# Tuning an antibody Fv against ThiS

The target is the bacterial sulfur carrier protein ThiS: MISLEVNGKAVQLEGPTPLLAYIEQLGVNPRTVAVEHNGEILERTAYASITLRDGDRVEIVRMVGGGGFL

The starting design is an antibody Fv: VH: QVQLQQSGPGLVKPSQTLSLTCGISGDSVSSTSNSWNWLRQSPSRGLEWLGRTRYFRKWRNDYAVSMKSRITINPDTSRNQFSLQLNSVTPEDTAVYYCARLFRDRELFFSYYFDVWGRGTLVTVSS VL: QSVLTQPPSASGTPGQRVTISCSGSSSDSGDYIVNWYQQVPGKPPKLLIYYNDERASGVSDRFSGSKSGTSASLAISGLQSEDEADYYCEALDISLKSFVFGGGTKLTVL

Predicted starting complex, target first:
Amino acid sequence: MISLEVNGKAVQLEGPTPLLAYIEQLGVNPRTVAVEHNGEILERTAYASITLRDGDRVEIVRMVGGGGFL
Amino acid sequence: QVQLQQSGPGLVKPSQTLSLTCGISGDSVSSTSNSWNWLRQSPSRGLEWLGRTRYFRKWRNDYAVSMKSRITINPDTSRNQFSLQLNSVTPEDTAVYYCARLFRDRELFFSYYFDVWGRGTLVTVSS
Amino acid sequence: QSVLTQPPSASGTPGQRVTISCSGSSSDSGDYIVNWYQQVPGKPPKLLIYYNDERASGVSDRFSGSKSGTSASLAISGLQSEDEADYYCEALDISLKSFVFGGGTKLTVL
């Protein structure tokens, strides 16, 4: 079990989880989101290299209209 | 209520190291949300971000690409301050230097803005 | 790498509305979130607008921000002599993990 913060809320996962797999579990297209992982705003090309681990802080938001980076 | 107090010499000789310090009151340099930044301003280049230090699980730094080879920004948690060191200065480094807090807005994701600034330090690089 | 372009100067007479533009030049895929700062001569910059159109605490509702695509705008209505200052737009460049400022606009109140 690992504990992390996602969008300001406590989340428990069974173990280290690839970021793309987690986004898939949310039912969201990775190309439509922006991600901050442990204080780093990620380029989309970096999503595949990130594994969510114990104690991580993650913010994942959909970028819909208005000032998005998509 | 958050205030930044800058200190450091205003005259530096070419090839030497520019050193400045920024003290923080009303917040912590080890805040896990906000980051601690140095900027500068000159008539020829306008307002430039130089770099920052920030804490989340470990200390992290981000530096402007143009400055990466010469710049170091360090926190000092015991004094609640952070420093700038810029090596190998030339007259082109003459500017007003600012420290600033980059606030991470928790209500608007991906919203970061410089909400608190030091009053500025003119640093002249001259022989 | 991103560049934010502003007109070097703007002017208006008291009571008028003026706008100051800020354009991204090397945007590859989209919009930037834009912040605006006011700088009175001899003082550090002061936050006016964040997140494209949100006013900072204590900022008059005469100031407003807007954004469409890679172009952002700061509008000042009911222009007053105290609005005479330099204005900067700013955005985060995600790929360089750096903060980019426009060249600044000197506003003169005639």

Numbering is sequential along each chain. Binder residues carry VH or VL, and unprefixed residues are the target's. All structures and binding changes come from a model's predictions, not from measurements.

CDR-H2 lies along the target's N38–E40 and D54–R57 loops. CDR-H3 covers the strand residues A34–E36, E59 and V61, while the light chain reaches I41, E40 and F69.

## Trial 1

Problem: VH F56 rests on N38 and R57. VH R57 hydrogen-bonds to D54's backbone and salt-bridges D56. What do VH F56W and VH R57H do?

Solution: The pair is strongly disfavored by the calculation, and the model cannot place the binder reliably. Added bulk or lost charge could be responsible.

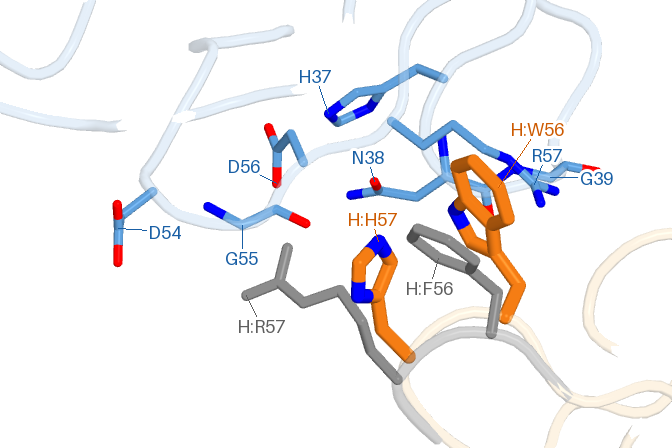
VH F56W and VH R57H, overlaid on the earlier pose near N38, D56 and R57, with old side chains gray, new ones orange and target residues blue. Only one of the repeated predictions is pictured each time, with dashes for its possible hydrogen bonds; the text counts only contacts that most of the models share.

## Trial 2

Problem: VH R54 hydrogen-bonds to G39's backbone and salt-bridges E40. How does VH R54W fare?

Solution: It is predicted to bind more tightly and becomes the best design so far. The pose shifts, the indole lies against G39 and E40, and VH R104 settles against E36. Glycine leaves backbone exposed, which may suit a flat ring.

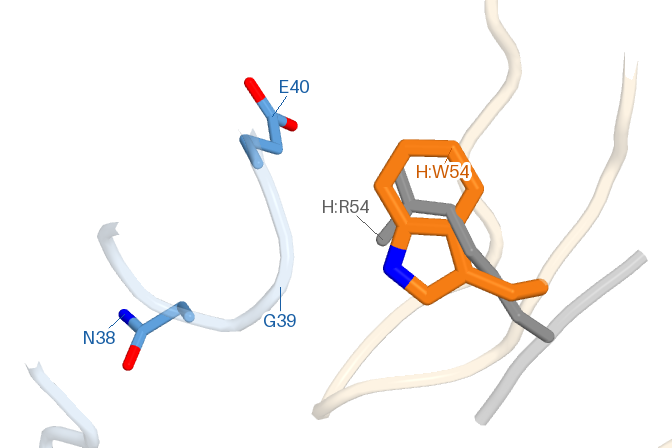
VH R54W beside N38, G39 and E40.

## Trial 3

Problem: VH F109 touches N7, E59 and V61, VH S111 has no stable contact, and VL I94 meets I41. What follows from VH F109L, VH S111A and VL I94S?

Solution: Predicted binding is much weaker. VH L109 loses N7, VL S94 only grazes I41, and VH A111 stays uninvolved. Reduced nonpolar coverage is a plausible cause.

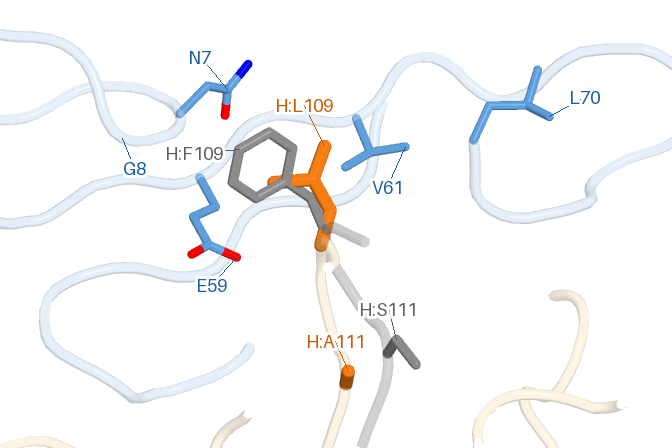
VH F109L and VH S111A near N7, E59 and V61.

## Trial 4

Problem: VH R57 binds the D54–D56 loop, VH F109 spans N7, E59 and V61, and VH Y112 hydrogen-bonds to E36 and touches I41. What about VH R57N, VH F109N and VH Y112F?

Solution: The calculation strongly disfavors them. VH N57 disengages, VH N109 keeps only V61, and VH F112 lacks the hydroxyl to bond with E36. Any of these losses could matter.

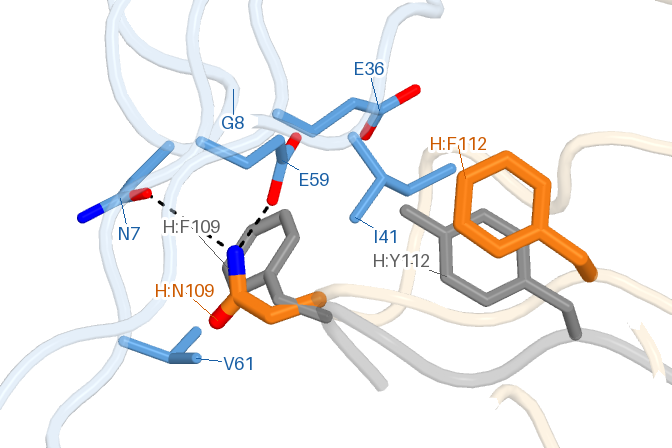
VH F109N and VH Y112F near N7, E36, I41 and V61.

## Trial 5

Problem: VH R60 bonds to N38's backbone and salt-bridges E40, while VH F109 covers N7, E59 and V61. Do VH R60M and VH F109N help?

Solution: Together they are predicted to be deleterious. Methionine touches E40 but forms neither polar link, and asparagine retains only V61. Both losses may contribute.

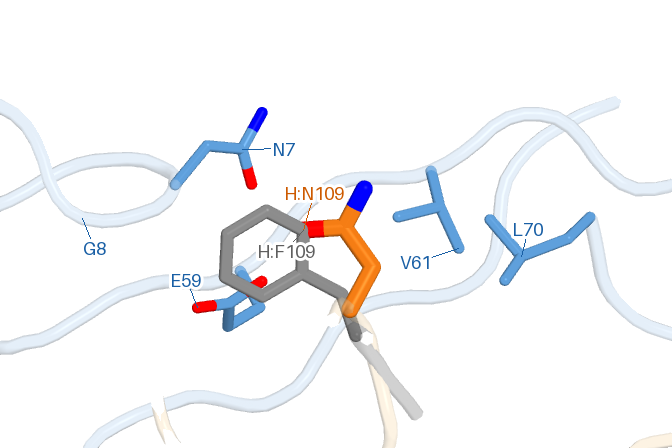
VH F109N near N7, E59 and V61.

## Trial 6

Problem: VH F56 contacts N38 and R57, and VL S95 brushes E43. How do VH F56W and VL S95Q compare?

Solution: This variant is predicted to bind far more weakly. VL Q95 remains peripheral. VH W56 gains a hydrogen bond to N38, but VH T32 and VH R60 lose theirs, suggesting that the larger ring displaces its neighbors.

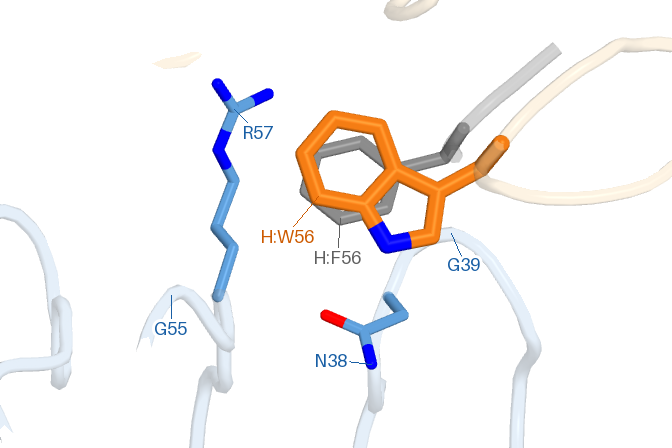
VH F56W beside N38 and R57.

## Trial 7

Problem: VH E107 makes no lasting target contact. What does VH E107G do?

Solution: Predicted binding is weaker. Glycine makes no contact either, but VH R104 stops lying against E36 and R57. Extra flexibility may unsettle CDR-H3.

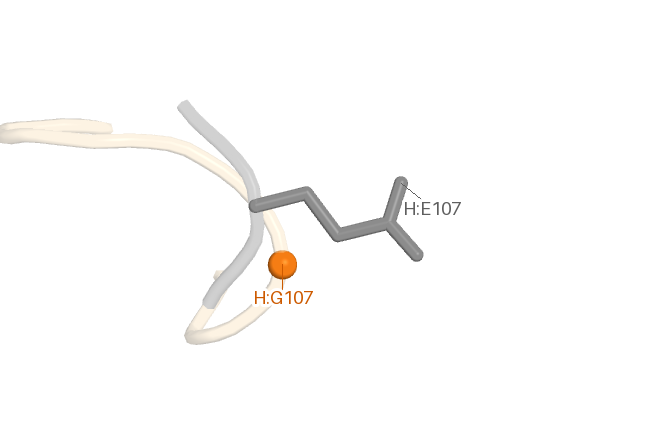
VH E107G, with no target residue close enough to draw.

## Trial 8

Problem: VH F110 covers A34–E36, I41 and V61, and its backbone bonds to E59. VL Y32 skims M63. What comes of VH F110W with VL Y32G?

Solution: The calculation disfavors the pair. Tryptophan covers the same patch without the backbone bond, and glycine loses M63. The bigger ring may fit less well, though neither swap is isolated.

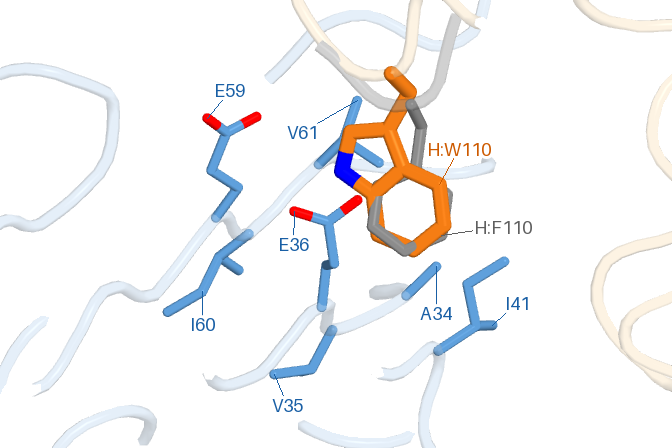
VH F110W against A34–E36, I41 and V61.

## Trial 9

Problem: VH Y112 engages E36 and I41, VL L92 touches I41, and VL Y51 has no stable contact. How do VH Y112V, VL Y51R and VL L92V perform?

Solution: They are predicted to be highly deleterious, and no dependable pose emerges. The shorter valines may leave I41 uncovered and E36 short of a partner.

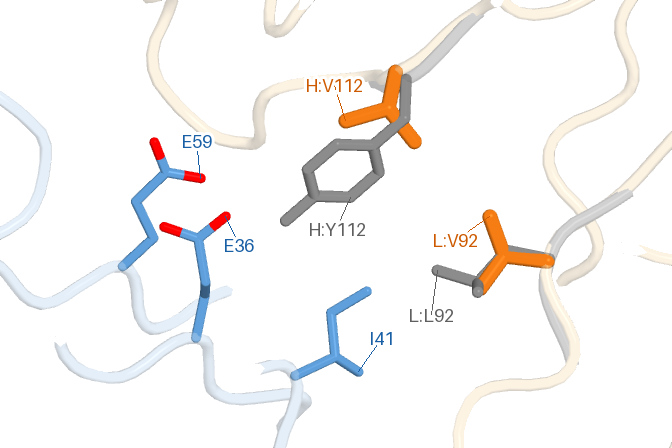
VH Y112V and VL L92V, overlaid on the earlier pose near E36 and I41.

## Trial 10

Problem: VH T32's backbone bonds to R57, VH R60 engages N38 and E40, and VL Y51 has no lasting contact. What results from VH T32S, VH R60K and VL Y51F?

Solution: Predicted binding is stronger, so all three swaps are carried forward. VH S32 keeps the backbone bond, VL F51 stays uninvolved, and VH K60 preserves the N38 bond and E40 salt bridge. VH F56 now also touches G39, perhaps because lysine's smaller head leaves room.

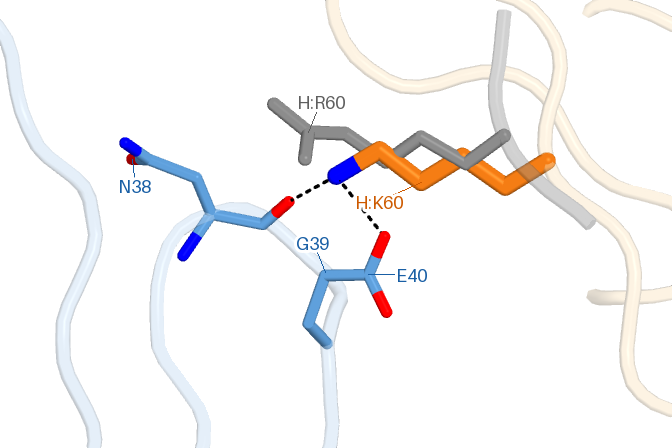
VH R60K beside N38, G39 and E40.

## Trial 11

Problem: VL I94 sits against I41. What is the effect of VL I94Y?

Solution: The swap is strongly disfavored by the calculation. Tyrosine trades I41 for F69, and CDR-H2 loses contacts at G39. A compact aliphatic side chain seems to fit I41 better.

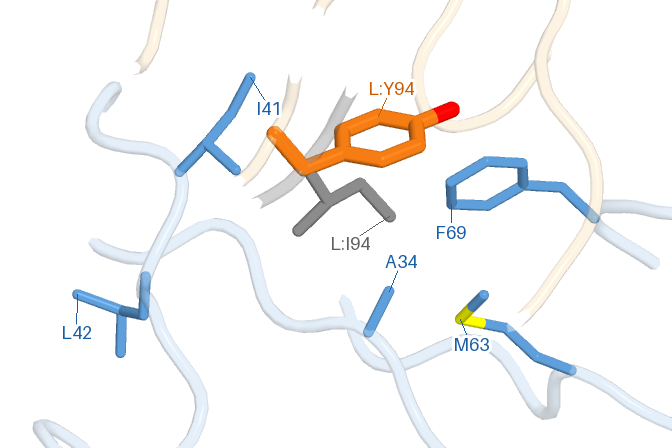
VL I94Y near I41 and F69.

## Trial 12

Problem: VH S32 bonds to R57, VH W54 covers G39 and E40, and VH F109 touches N7 and E59. What happens with VH S32K, VH W54R and VH F109G?

Solution: Predicted binding falls sharply. VH K32 keeps its backbone bond and VH R54 salt-bridges E40, but VH G109 hardly reaches the target. The pose moves and VH R104 leaves E36, plausibly because two supporting rings are gone.

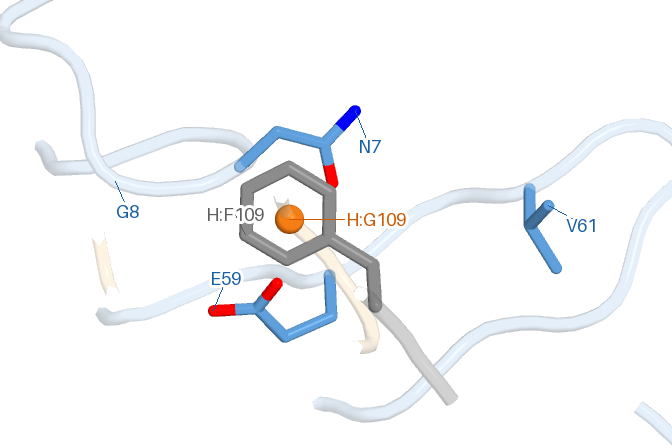
VH F109G near N7 and E59.

## Trial 13

Problem: VH R57 binds G55 and D56, VH F110 covers the strand patch, and VH Y112 engages E36 and I41. How do VH R57Y, VH F110I and VH Y112R fare?

Solution: The variant is predicted to bind much more weakly, and its placement is uncertain. Removing a salt bridge and two central rings at once may be too disruptive.

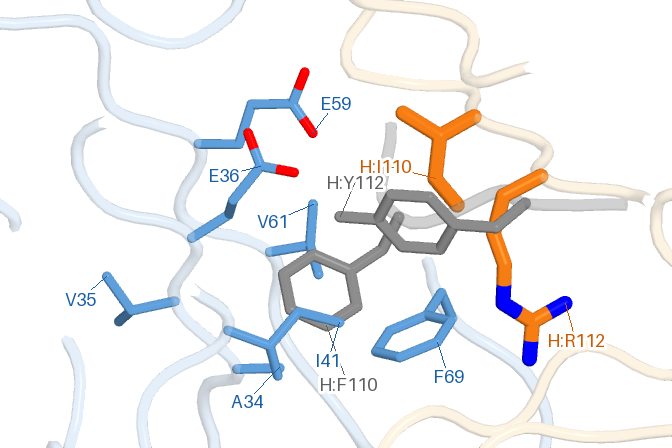
VH F110I and VH Y112R, overlaid on the earlier pose near E36, I41 and V61.

## Trial 14

Problem: VH K60 bonds to N38's backbone and salt-bridges E40. What does VH K60R alone do?

Solution: It is predicted to be strongly deleterious. Arginine makes the same contacts, but the pose shifts: VH W54 and VH F110 lose hydrogen bonds, and VH F56 leaves G39. Its broader head may crowd the neighboring rings.

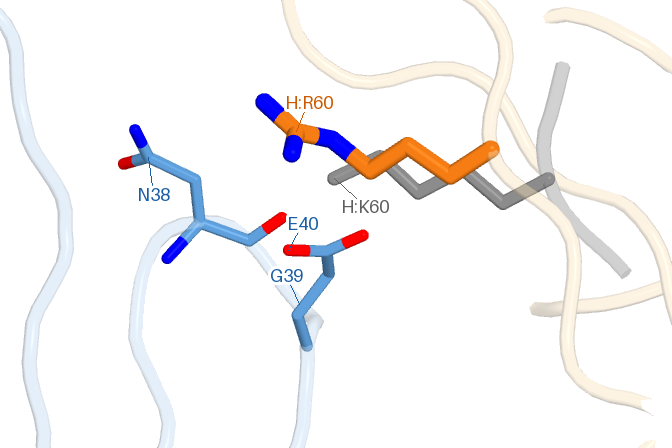
VH K60R beside N38, G39 and E40.

## Trial 15

Problem: VH S32's backbone bonds to R57, and VL F51 has no stable contact. What about VH S32T with VL F51Y?

Solution: The calculation favors the pair, giving a new best design so far. The swapped positions keep their contact patterns, and VL I33 gains L70, so the contacts offer little explanation. With both starting residues restored, trial 10's gain appears to belong to VH R60K.

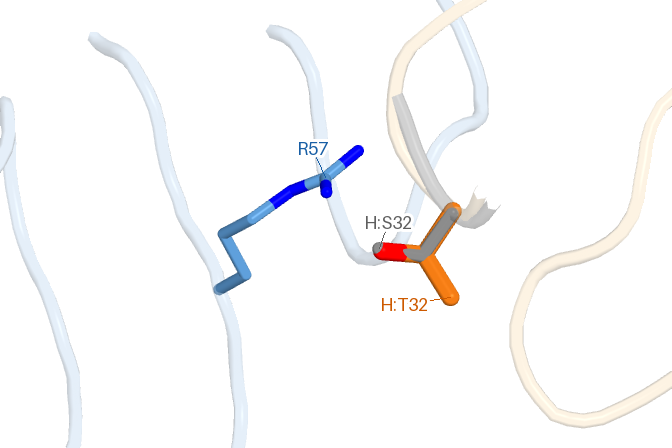
VH S32T beside R57.

## Trial 16

Problem: VH S33 grazes R57, VH W54 bonds to and covers G39, and VH F56 touches N38, G39 and R57. What do VH S33Y, VH W54H and VH F56S do?

Solution: Predicted binding is far weaker. VH Y33 reaches N38 and G39, and VH S56 bonds to N38's backbone, but VH H54 merely brushes E40. The new contacts apparently cannot replace the original rings.

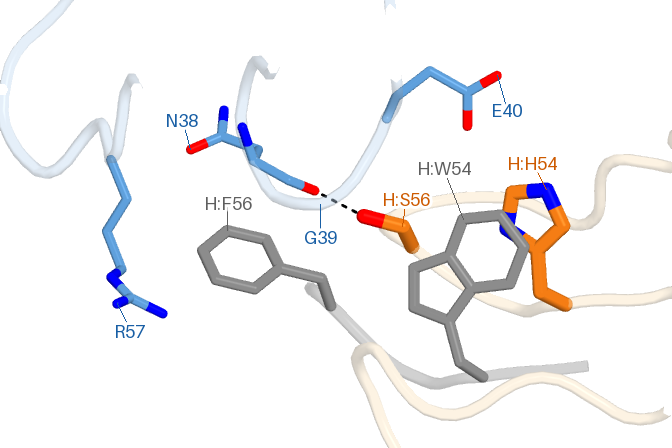
VH F56S and VH W54H near N38, G39, E40 and R57.

## What ThiS wants from a binder

The best design overall comes from trial 15: VH: QVQLQQSGPGLVKPSQTLSLTCGISGDSVSSTSNSWNWLRQSPSRGLEWLGRTWYFRKWKNDYAVSMKSRITINPDTSRNQFSLQLNSVTPEDTAVYYCARLFRDRELFFSYYFDVWGRGTLVTVSS VL: QSVLTQPPSASGTPGQRVTISCSGSSSDSGDYIVNWYQQVPGKPPKLLIYYNDERASGVSDRFSGSKSGTSASLAISGLQSEDEADYYCEALDISLKSFVFGGGTKLTVL

It differs from the start only by VH R54W and VH R60K. Its predicted binding is much stronger, with moderate confidence in the modelled interface.

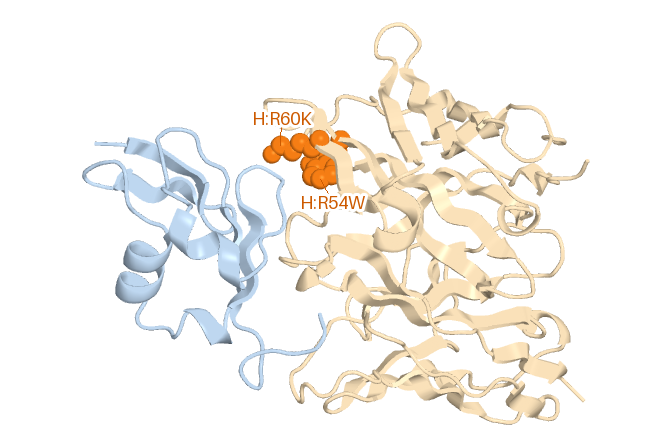
The final complex, target pale blue and binder pale orange, with changed side chains as orange spheres.

At the N38–E40 loop, the predictions favor tryptophan at VH 54 and lysine at VH 60. Around I41, they favor isoleucine at VL 94. Single swaps support these choices.

On less direct evidence, they favor keeping VH F56 against N38 and R57, VH R57 paired with D56, and VH F109 and VH F110 across N7 and the strands. VH Y112's hydroxyl serves E36, and VL L92 covers I41. VH R104, never swapped, bridges E36 and E59.

The predictions argue against shrinking or enlarging these fitted rings, removing the positive charges facing E40 and D56, or putting glycine at VH 107, even though that position makes no steady contact with the target.